Swapping residues in an antibody Fv against a DUF1491 family protein

The target is a DUF1491 family protein from Alphaproteobacteria.

Target sequence: MSAFIHKKGDPDAGAIFLELESDRDSVQLLHRRFDFDENEIWECLNKGEPQPAYIISEQIEREITSDPDCWVISVQDKQARNIFKLSSEV

Starting Fv, numbered sequentially along each chain: VH: DVQLVESGGGLVQPGGSLRLSCTVSGITVSSINITWVRQAPGKGLEYIGYISNGGRTYYADSVKGRFTISKDTSKNTVYLQMNSLRAEDTAVYYCARYELGTGGFGLWGQGTLVTVSS VL: DIQMTQSPSTLSASVGDRVTITCQSSQNLSGISRLSWYQQKPGKAPKLLIYWALFLASGVPSRFSGSGSGTEFTLTISSLQPDDFATYYCAGSKKPPRTTFGQGTKLEIK

A model of the two together, with the target as the first chain:
Amino acid sequence: MSAFIHKKGDPDAGAIFLELESDRDSVQLLHRRFDFDENEIWECLNKGEPQPAYIISEQIEREITSDPDCWVISVQDKQARNIFKLSSEV
Amino acid sequence: DVQLVESGGGLVQPGGSLRLSCTVSGITVSSINITWVRQAPGKGLEYIGYISNGGRTYYADSVKGRFTISKDTSKNTVYLQMNSLRAEDTAVYYCARYELGTGGFGLWGQGTLVTVSS
Amino acid sequence: DIQMTQSPSTLSASVGDRVTITCQSSQNLSGISRLSWYQQKPGKAPKLLIYWALFLASGVPSRFSGSGSGTEFTLTISSLQPDDFATYYCAGSKKPPRTTFGQGTKLEIK
């Protein structure tokens, strides 16, 4: 597993787009937002179906245009794990 | 340049009241989240309360019912109203910008000292 | 609601040493999302070092690093510098915006 900040967002912004690459050219896109009550909500985009990297890159560029303050985090992990929800006990 | 400056600290007797101010510059107070954190002399940091950009508040149990956080957009200021003060409320009081995205406190004021003593 | 327990309470070290400070949460914090680290020098406000347990805040030297998730988190200084002698706090949250600070670790020159 490796993780890095692809695009730094605004510290106050709640939106994260998380790219999970589980295999070569197989990328799942997750999205974090906060609801009105400040509950953290994670959503799987594209119905949870991994896409080729170029499709995800184009989708992320559209998301950045719509919300320039968002964060984009990239993770390579065979198990497609969300590091923002992982337990440290393994 | 966003800055936070606390003021209003001083000496107060037990059972008294005091209002602290956190004056915001460089950004409107309606655009940021503010947390109050205190530190008793020689002790660690203690979270005491929060006000969101939209005005929603939360209080730690140690101060709930005694402390109230509010803001005045015309003065670009967040207030901490402290009532029924006790000796254990003696501390340096900081306001800090809470970053909803990271969960961190990336910007702090210099602090203001409140002493509760007879 | 949650308790954050730092260890050690005091640490003596020399310039150039590798230093490790740990923080334990009484409850699982759900990955990396709710843990941060702060440095505080006497008479000054705390300064954010690490957010999301792993990532350096702007302007923080690369000798600082964070690791861990869930219940156990670590702050590491790879080669201690004179400017690093200070008190360090972790801060954790189970439900934002509620935040609990650890009791602090004082890092002293040996």

The structures and binding outcomes here are all predictions, and none has been checked by experiment.

1. The first mutant is heavy R56Y + light S30V. Heavy R56 lies against target D37 and hydrogen bonds to its backbone, while light S30 only grazes target F84, K85 and L86. The pair ranks worse than the starting design, which remains the working design. Light V30 rests on K85, but heavy Y56 finds no lasting partner. Losing an arginine beside an acidic loop is a plausible cost, though the two swaps cannot be judged separately.

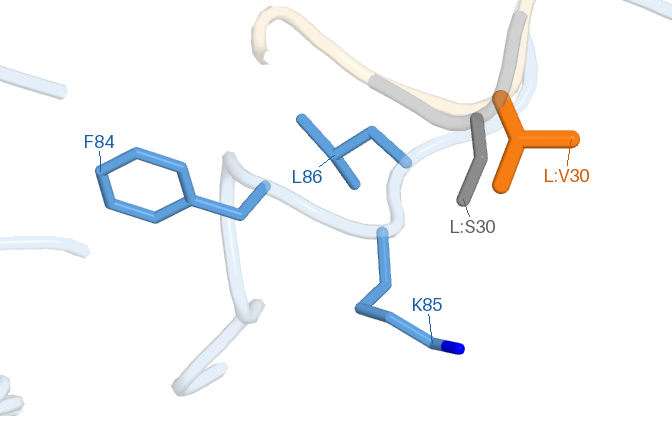
Light S30V beside target F84, K85 and L86, with the old side chain in gray, the new one in orange and target residues in blue. Throughout, dashed lines are the polar contacts of just the one model drawn; the text goes by what most predictions agree on, which may be fewer bonds.

2. Light I32L changes a CDR-L1 residue that packs against target I83 and F84 and makes a backbone hydrogen bond with I83. Predicted binding is stronger, and this becomes the working design. The pose shifts, with light L32 now on target W42. Heavy L100 reaches target E38, light W52 leaves target F84, and light R34 comes near the like charge of target R32. Leucine branches farther from the backbone than isoleucine, which may let the loop settle against the target's strands.

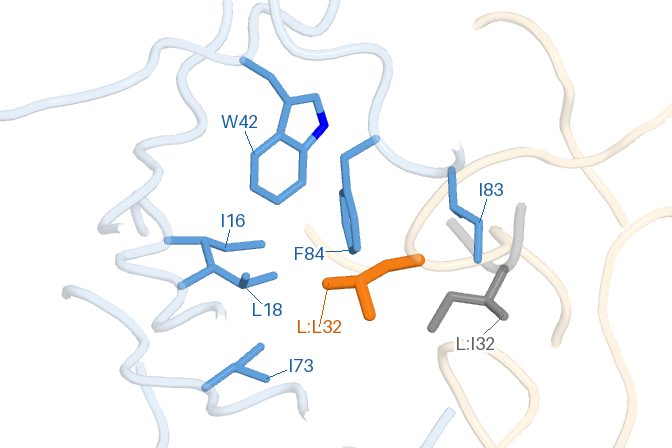
Light I32L with target I16, L18, W42, I73, I83 and F84.

3. Heavy Y98T alters a CDR-H3 residue that just brushes target D12. The mutant ranks far worse and is dropped. T98 has no steady contact with the target, and light L32 loses W42. So little direct contact hardly explains so large a fall; the tyrosine may support the loop's shape or the pairing of heavy and light chains.

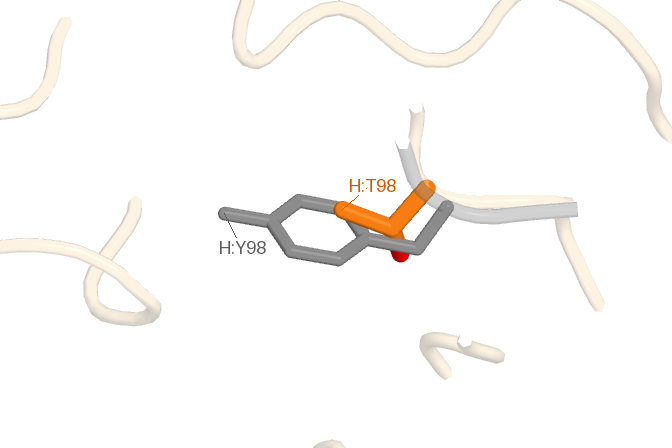
Heavy Y98T, with no target residue near enough to draw.

4. In heavy R97K + light P97Q, the old arginine forms a salt bridge with target D12, and the old proline has no stable target contact. Together the swaps are predicted to diminish binding, so neither stays. Heavy K97 keeps the bridge and light Q97 hydrogen bonds to target E38, but light L32 comes off W42 and heavy L100 off E38. Either swap could be disturbing the fit, lysine by changing the bridge's geometry or glutamine by loosening CDR-L3.

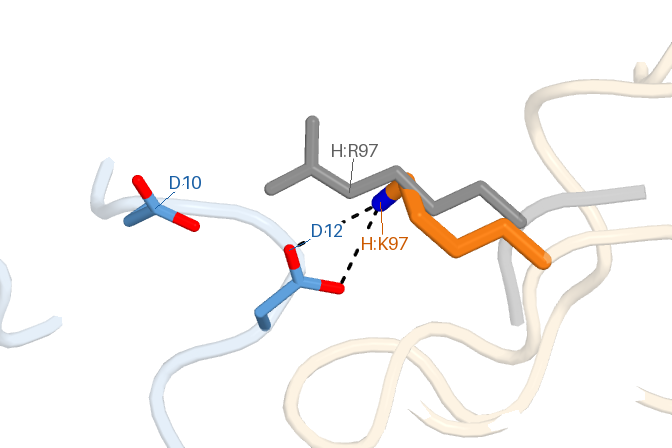
Heavy R97K with target D10 and D12.

5. Light G31I puts a side chain on a glycine that makes only glancing contact with target I83 and F84. It is predicted to boost binding and joins the working design. I31 packs against I83, probably covering hydrophobic surface that glycine leaves open. The heavy chain adjusts too: S52 replaces Y50 as a hydrogen bond partner of target E38, L100 leaves E38, and the backbones of L100 and G101 bond to target R32 and A13, respectively.

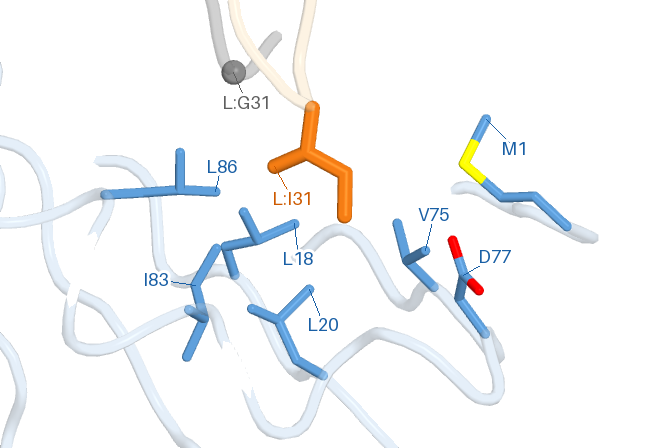
Light G31I among target M1, L18, L20, V75, D77, I83 and L86.

6. Heavy L100G removes a CDR-H3 side chain that sits on target G14 and F34, at a position whose backbone bonds to target P11 and R32. Predicted binding is much weaker, so the leucine stays. Glycine retains those backbone bonds but loses the packing. Heavy G101 also loses its bond to A13, and light P96 lifts off target F34 and E40. The leucine likely both covers F34 and steadies the neighboring loops.

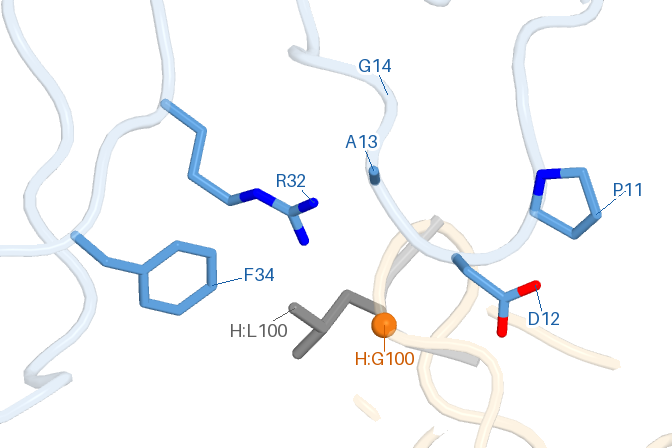
Heavy L100G with target P11, D12, A13, G14, R32 and F34.

7. Light P96K replaces the CDR-L3 proline resting on target F34 and E40. This one ranks worse and is set aside. K96 still touches F34 and makes a salt bridge with target E38, but the E40 contact goes, as does the packing of heavy R56 on D37. An exposed salt bridge may not repay the loss of a rigid ring, especially when heavy chain residues already engage E38.

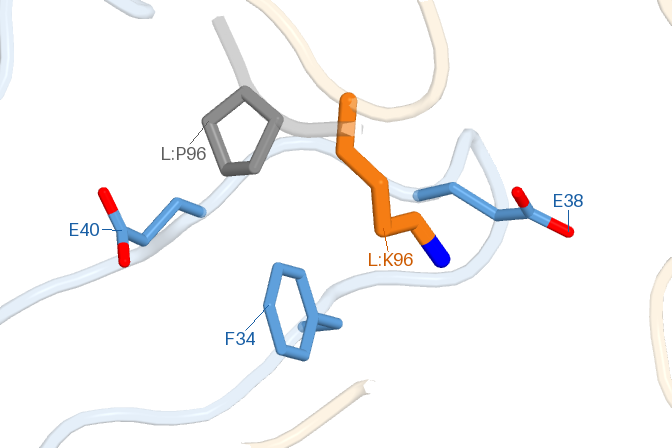
Light P96K with target F34, E38 and E40.

8. Heavy S52L changes the CDR-H2 serine that hydrogen bonds to target E38. The swap is predicted to diminish binding, and the working design keeps serine. L52 hardly reaches E38, and light P96 loses E40, although light L32 picks up target I16. Leucine has no side-chain donor to offer a carboxylate, which is the likely problem.

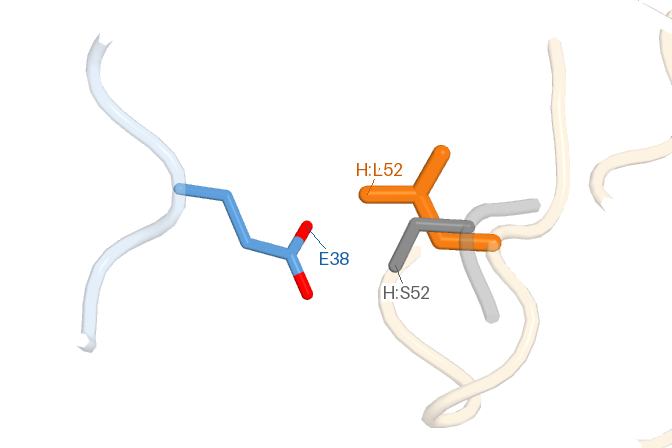
Heavy S52L beside target E38.

9. Next comes heavy R56N + heavy G101W. At this stage R56 packs against target D37 and E38 and forms a salt bridge with E38, while G101 makes backbone hydrogen bonds with target P11 and A13. Predicted binding is weaker, and both swaps are discarded. N56 hydrogen bonds to E38, and W101 keeps the backbone bonds while packing on target I5, P11 and W71. However, the pose moves: heavy S52 loses E38, heavy T102 loses W71 and light Y51 loses I5. Tryptophan may be displacing its neighbors, but the missing charge could matter as well.

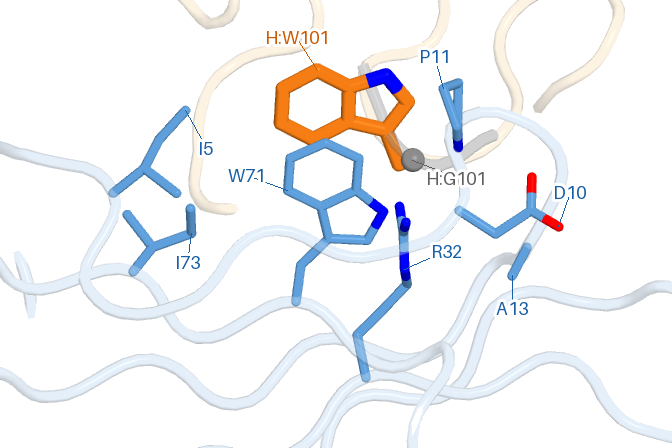
Heavy G101W with target I5, D10, P11, A13, R32, W71 and I73.

10. Light L54Q swaps a CDR-L2 leucine that skims target M1 and A3. The mutant ranks about the same and is not adopted. Q54 makes only faint contact with A3. The position seems peripheral enough to accept either a nonpolar or a polar side chain.

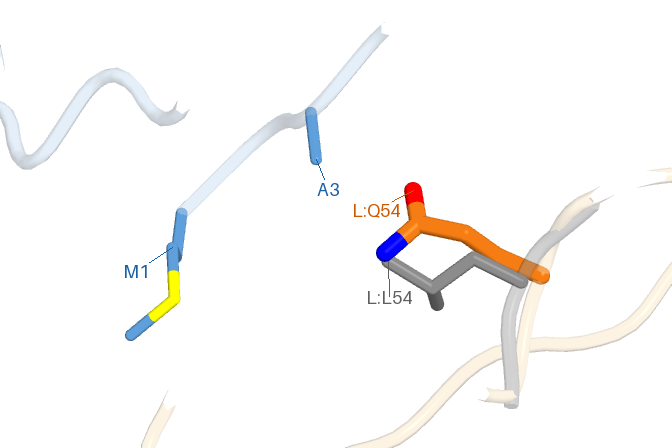
Light L54Q near target M1 and A3.

11. Light R34P replaces a CDR-L1 arginine that forms a salt bridge with target E40. Predicted binding is essentially unchanged, and the working design retains arginine. P34 has no persistent target contact, so the bridge appears dispensable. Its benefit may be offset by the cost of shedding water, or by the nearby positive charge of target R32.

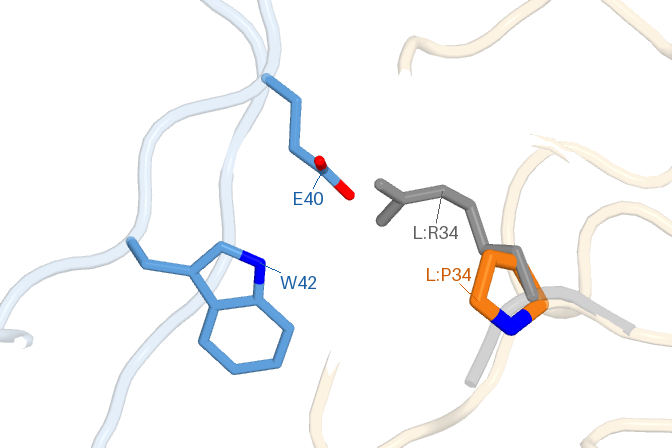
Light R34P with target E40 and W42.

12. In heavy G54S + light S30G, the old heavy glycine lies at the edge of target E38, and the old light serine has no steady partner by now. The combination is predicted to boost binding, and both swaps enter the working design. Heavy S54 hydrogen bonds to E38, while light G30 stays clear of the target. Another hydroxyl at the carboxylate is an appealing explanation, but glycine could also relax CDR-L1, and neither swap is tested alone.

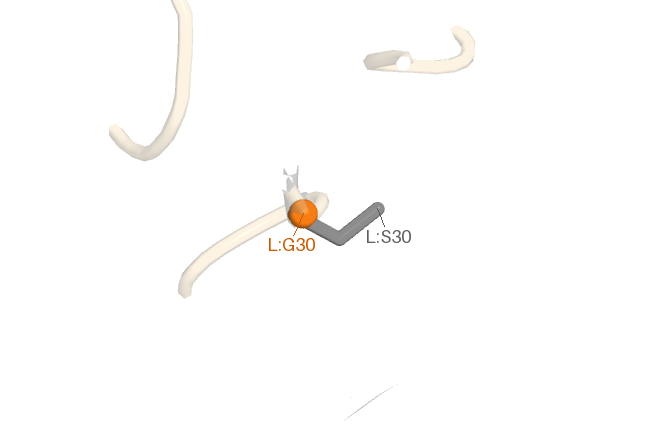
Light S30G, with no target residue within drawing distance.

13. Heavy G103S adds a small side chain at a CDR-H3 position with no regular target contact. The ranking is about level, so glycine stays. S103 grazes target R32, and light P96 loses its contact with F34. There seems to be room for serine here, but little for it to gain.

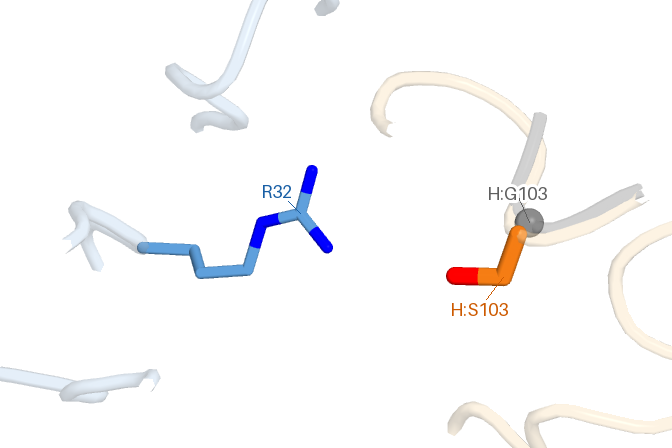
Heavy G103S near target R32.

14. Light F55Y adds a hydroxyl to the CDR-L2 ring that packs against target A3, F4, I5 and I73. Predicted binding is far weaker, and the swap is rejected. Y55 holds on to A3, F4 and I5 but loses I73. The disruption spreads to CDR-L1, where light I31 loses target V75 and light L32 trades target L18 and I73 for I16. The hydroxyl probably fits poorly in this nonpolar site and pushes the light chain out of place.

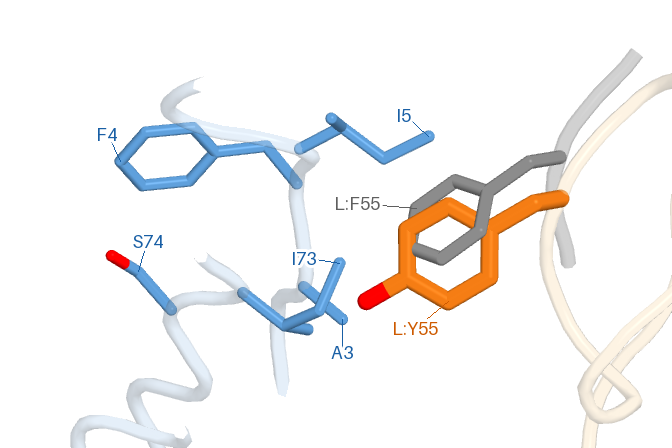
Light F55Y with target A3, F4, I5, I73 and S74.

15. Heavy N33K + heavy T102I changes a CDR-H1 asparagine with no stable target contact and a CDR-H3 threonine lying on target W71. The pair ranks worse and is not kept. K33 only brushes target E38, and I102 still packs on W71. Meanwhile heavy R56 loses its salt bridge with E38, and light I31 loses V75. Lysine may compete with R56, or isoleucine may crowd its site; this mutant cannot distinguish the two.

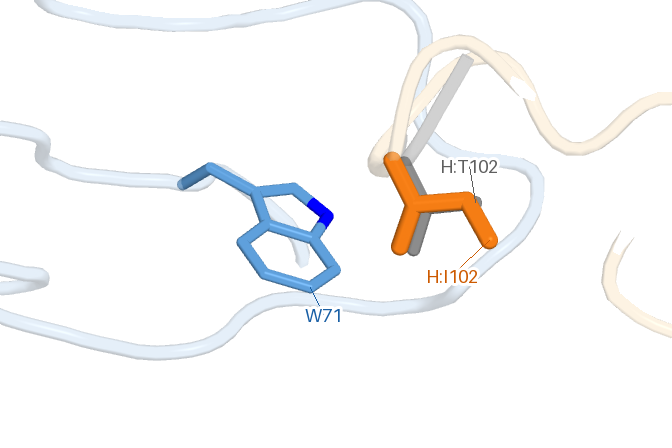
Heavy T102I beside target W71.

16. Heavy I32F + light F55Y pairs a swap at an isoleucine that grazes target D12 with the tyrosine swap at the ring covering target A3, F4, I5 and I73. It ranks far worse, leaving the working design unchanged. Heavy F32 makes no lasting contact. Light Y55 again misses I73, light L32 loses L18, and light P96 loses F34. Since light F55Y alone causes a large fall, it is the likely culprit, and the effect of heavy I32F remains unclear.

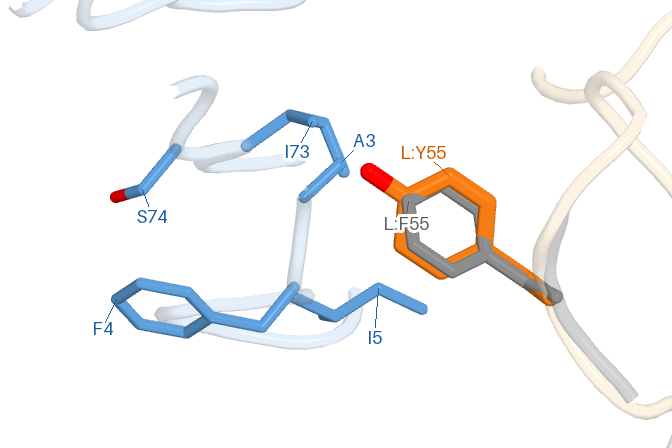
Light F55Y, from the double mutant, with target A3, F4, I5, I73 and S74.

The best design is the one from mutant 12, carrying heavy G54S + light S30G + light G31I + light I32L. It ranks far better than the start, and its interface is predicted with confidence.

Final sequence: VH: DVQLVESGGGLVQPGGSLRLSCTVSGITVSSINITWVRQAPGKGLEYIGYISNSGRTYYADSVKGRFTISKDTSKNTVYLQMNSLRAEDTAVYYCARYELGTGGFGLWGQGTLVTVSS VL: DIQMTQSPSTLSASVGDRVTITCQSSQNLGILSRLSWYQQKPGKAPKLLIYWALFLASGVPSRFSGSGSGTEFTLTISSLQPDDFATYYCAGSKKPPRTTFGQGTKLEIK

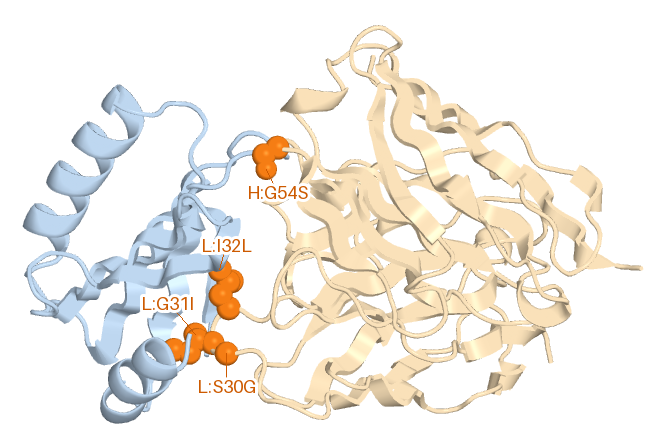
The whole final complex, with the target in pale blue, the binder in pale orange and side chains that differ from the start as orange spheres.

For the light chain, the predictions favor nonpolar side chains on the target's hydrophobic face. Light I31 covers target M1, L20, V75 and I83, and light L32 covers L18, W42 and I73; each improves the ranking as a single swap. Light F55 lies on A3, F4, I5 and I73, flanked by light Y51 on I5 and W71 and light W52 on I16. Avoid adding a hydroxyl to F55.

In CDR-H3, the predictions favor a leucine at heavy 100 against target F34, with light P96 alongside, and backbone hydrogen bonds from heavy L100 and G101 to the target's P11 to A13 loop. Heavy R97 pairs with D12, and heavy T102 rests on W71. Keep heavy Y98, even though it scarcely touches the target.

At the target's acidic D37 and E38, the favored design offers hydroxyls from heavy S52 and S54 and a positive charge from heavy R56, although only S52 is tested alone. Avoid leucine at heavy 52, and do not count on extra charge: the mutants bringing a lysine toward E38 rank worse. Light 34, light 54 and heavy 103 tolerate the swaps tried, so the predictions put close nonpolar packing and well-placed hydrogen bonds ahead of simply adding contacts.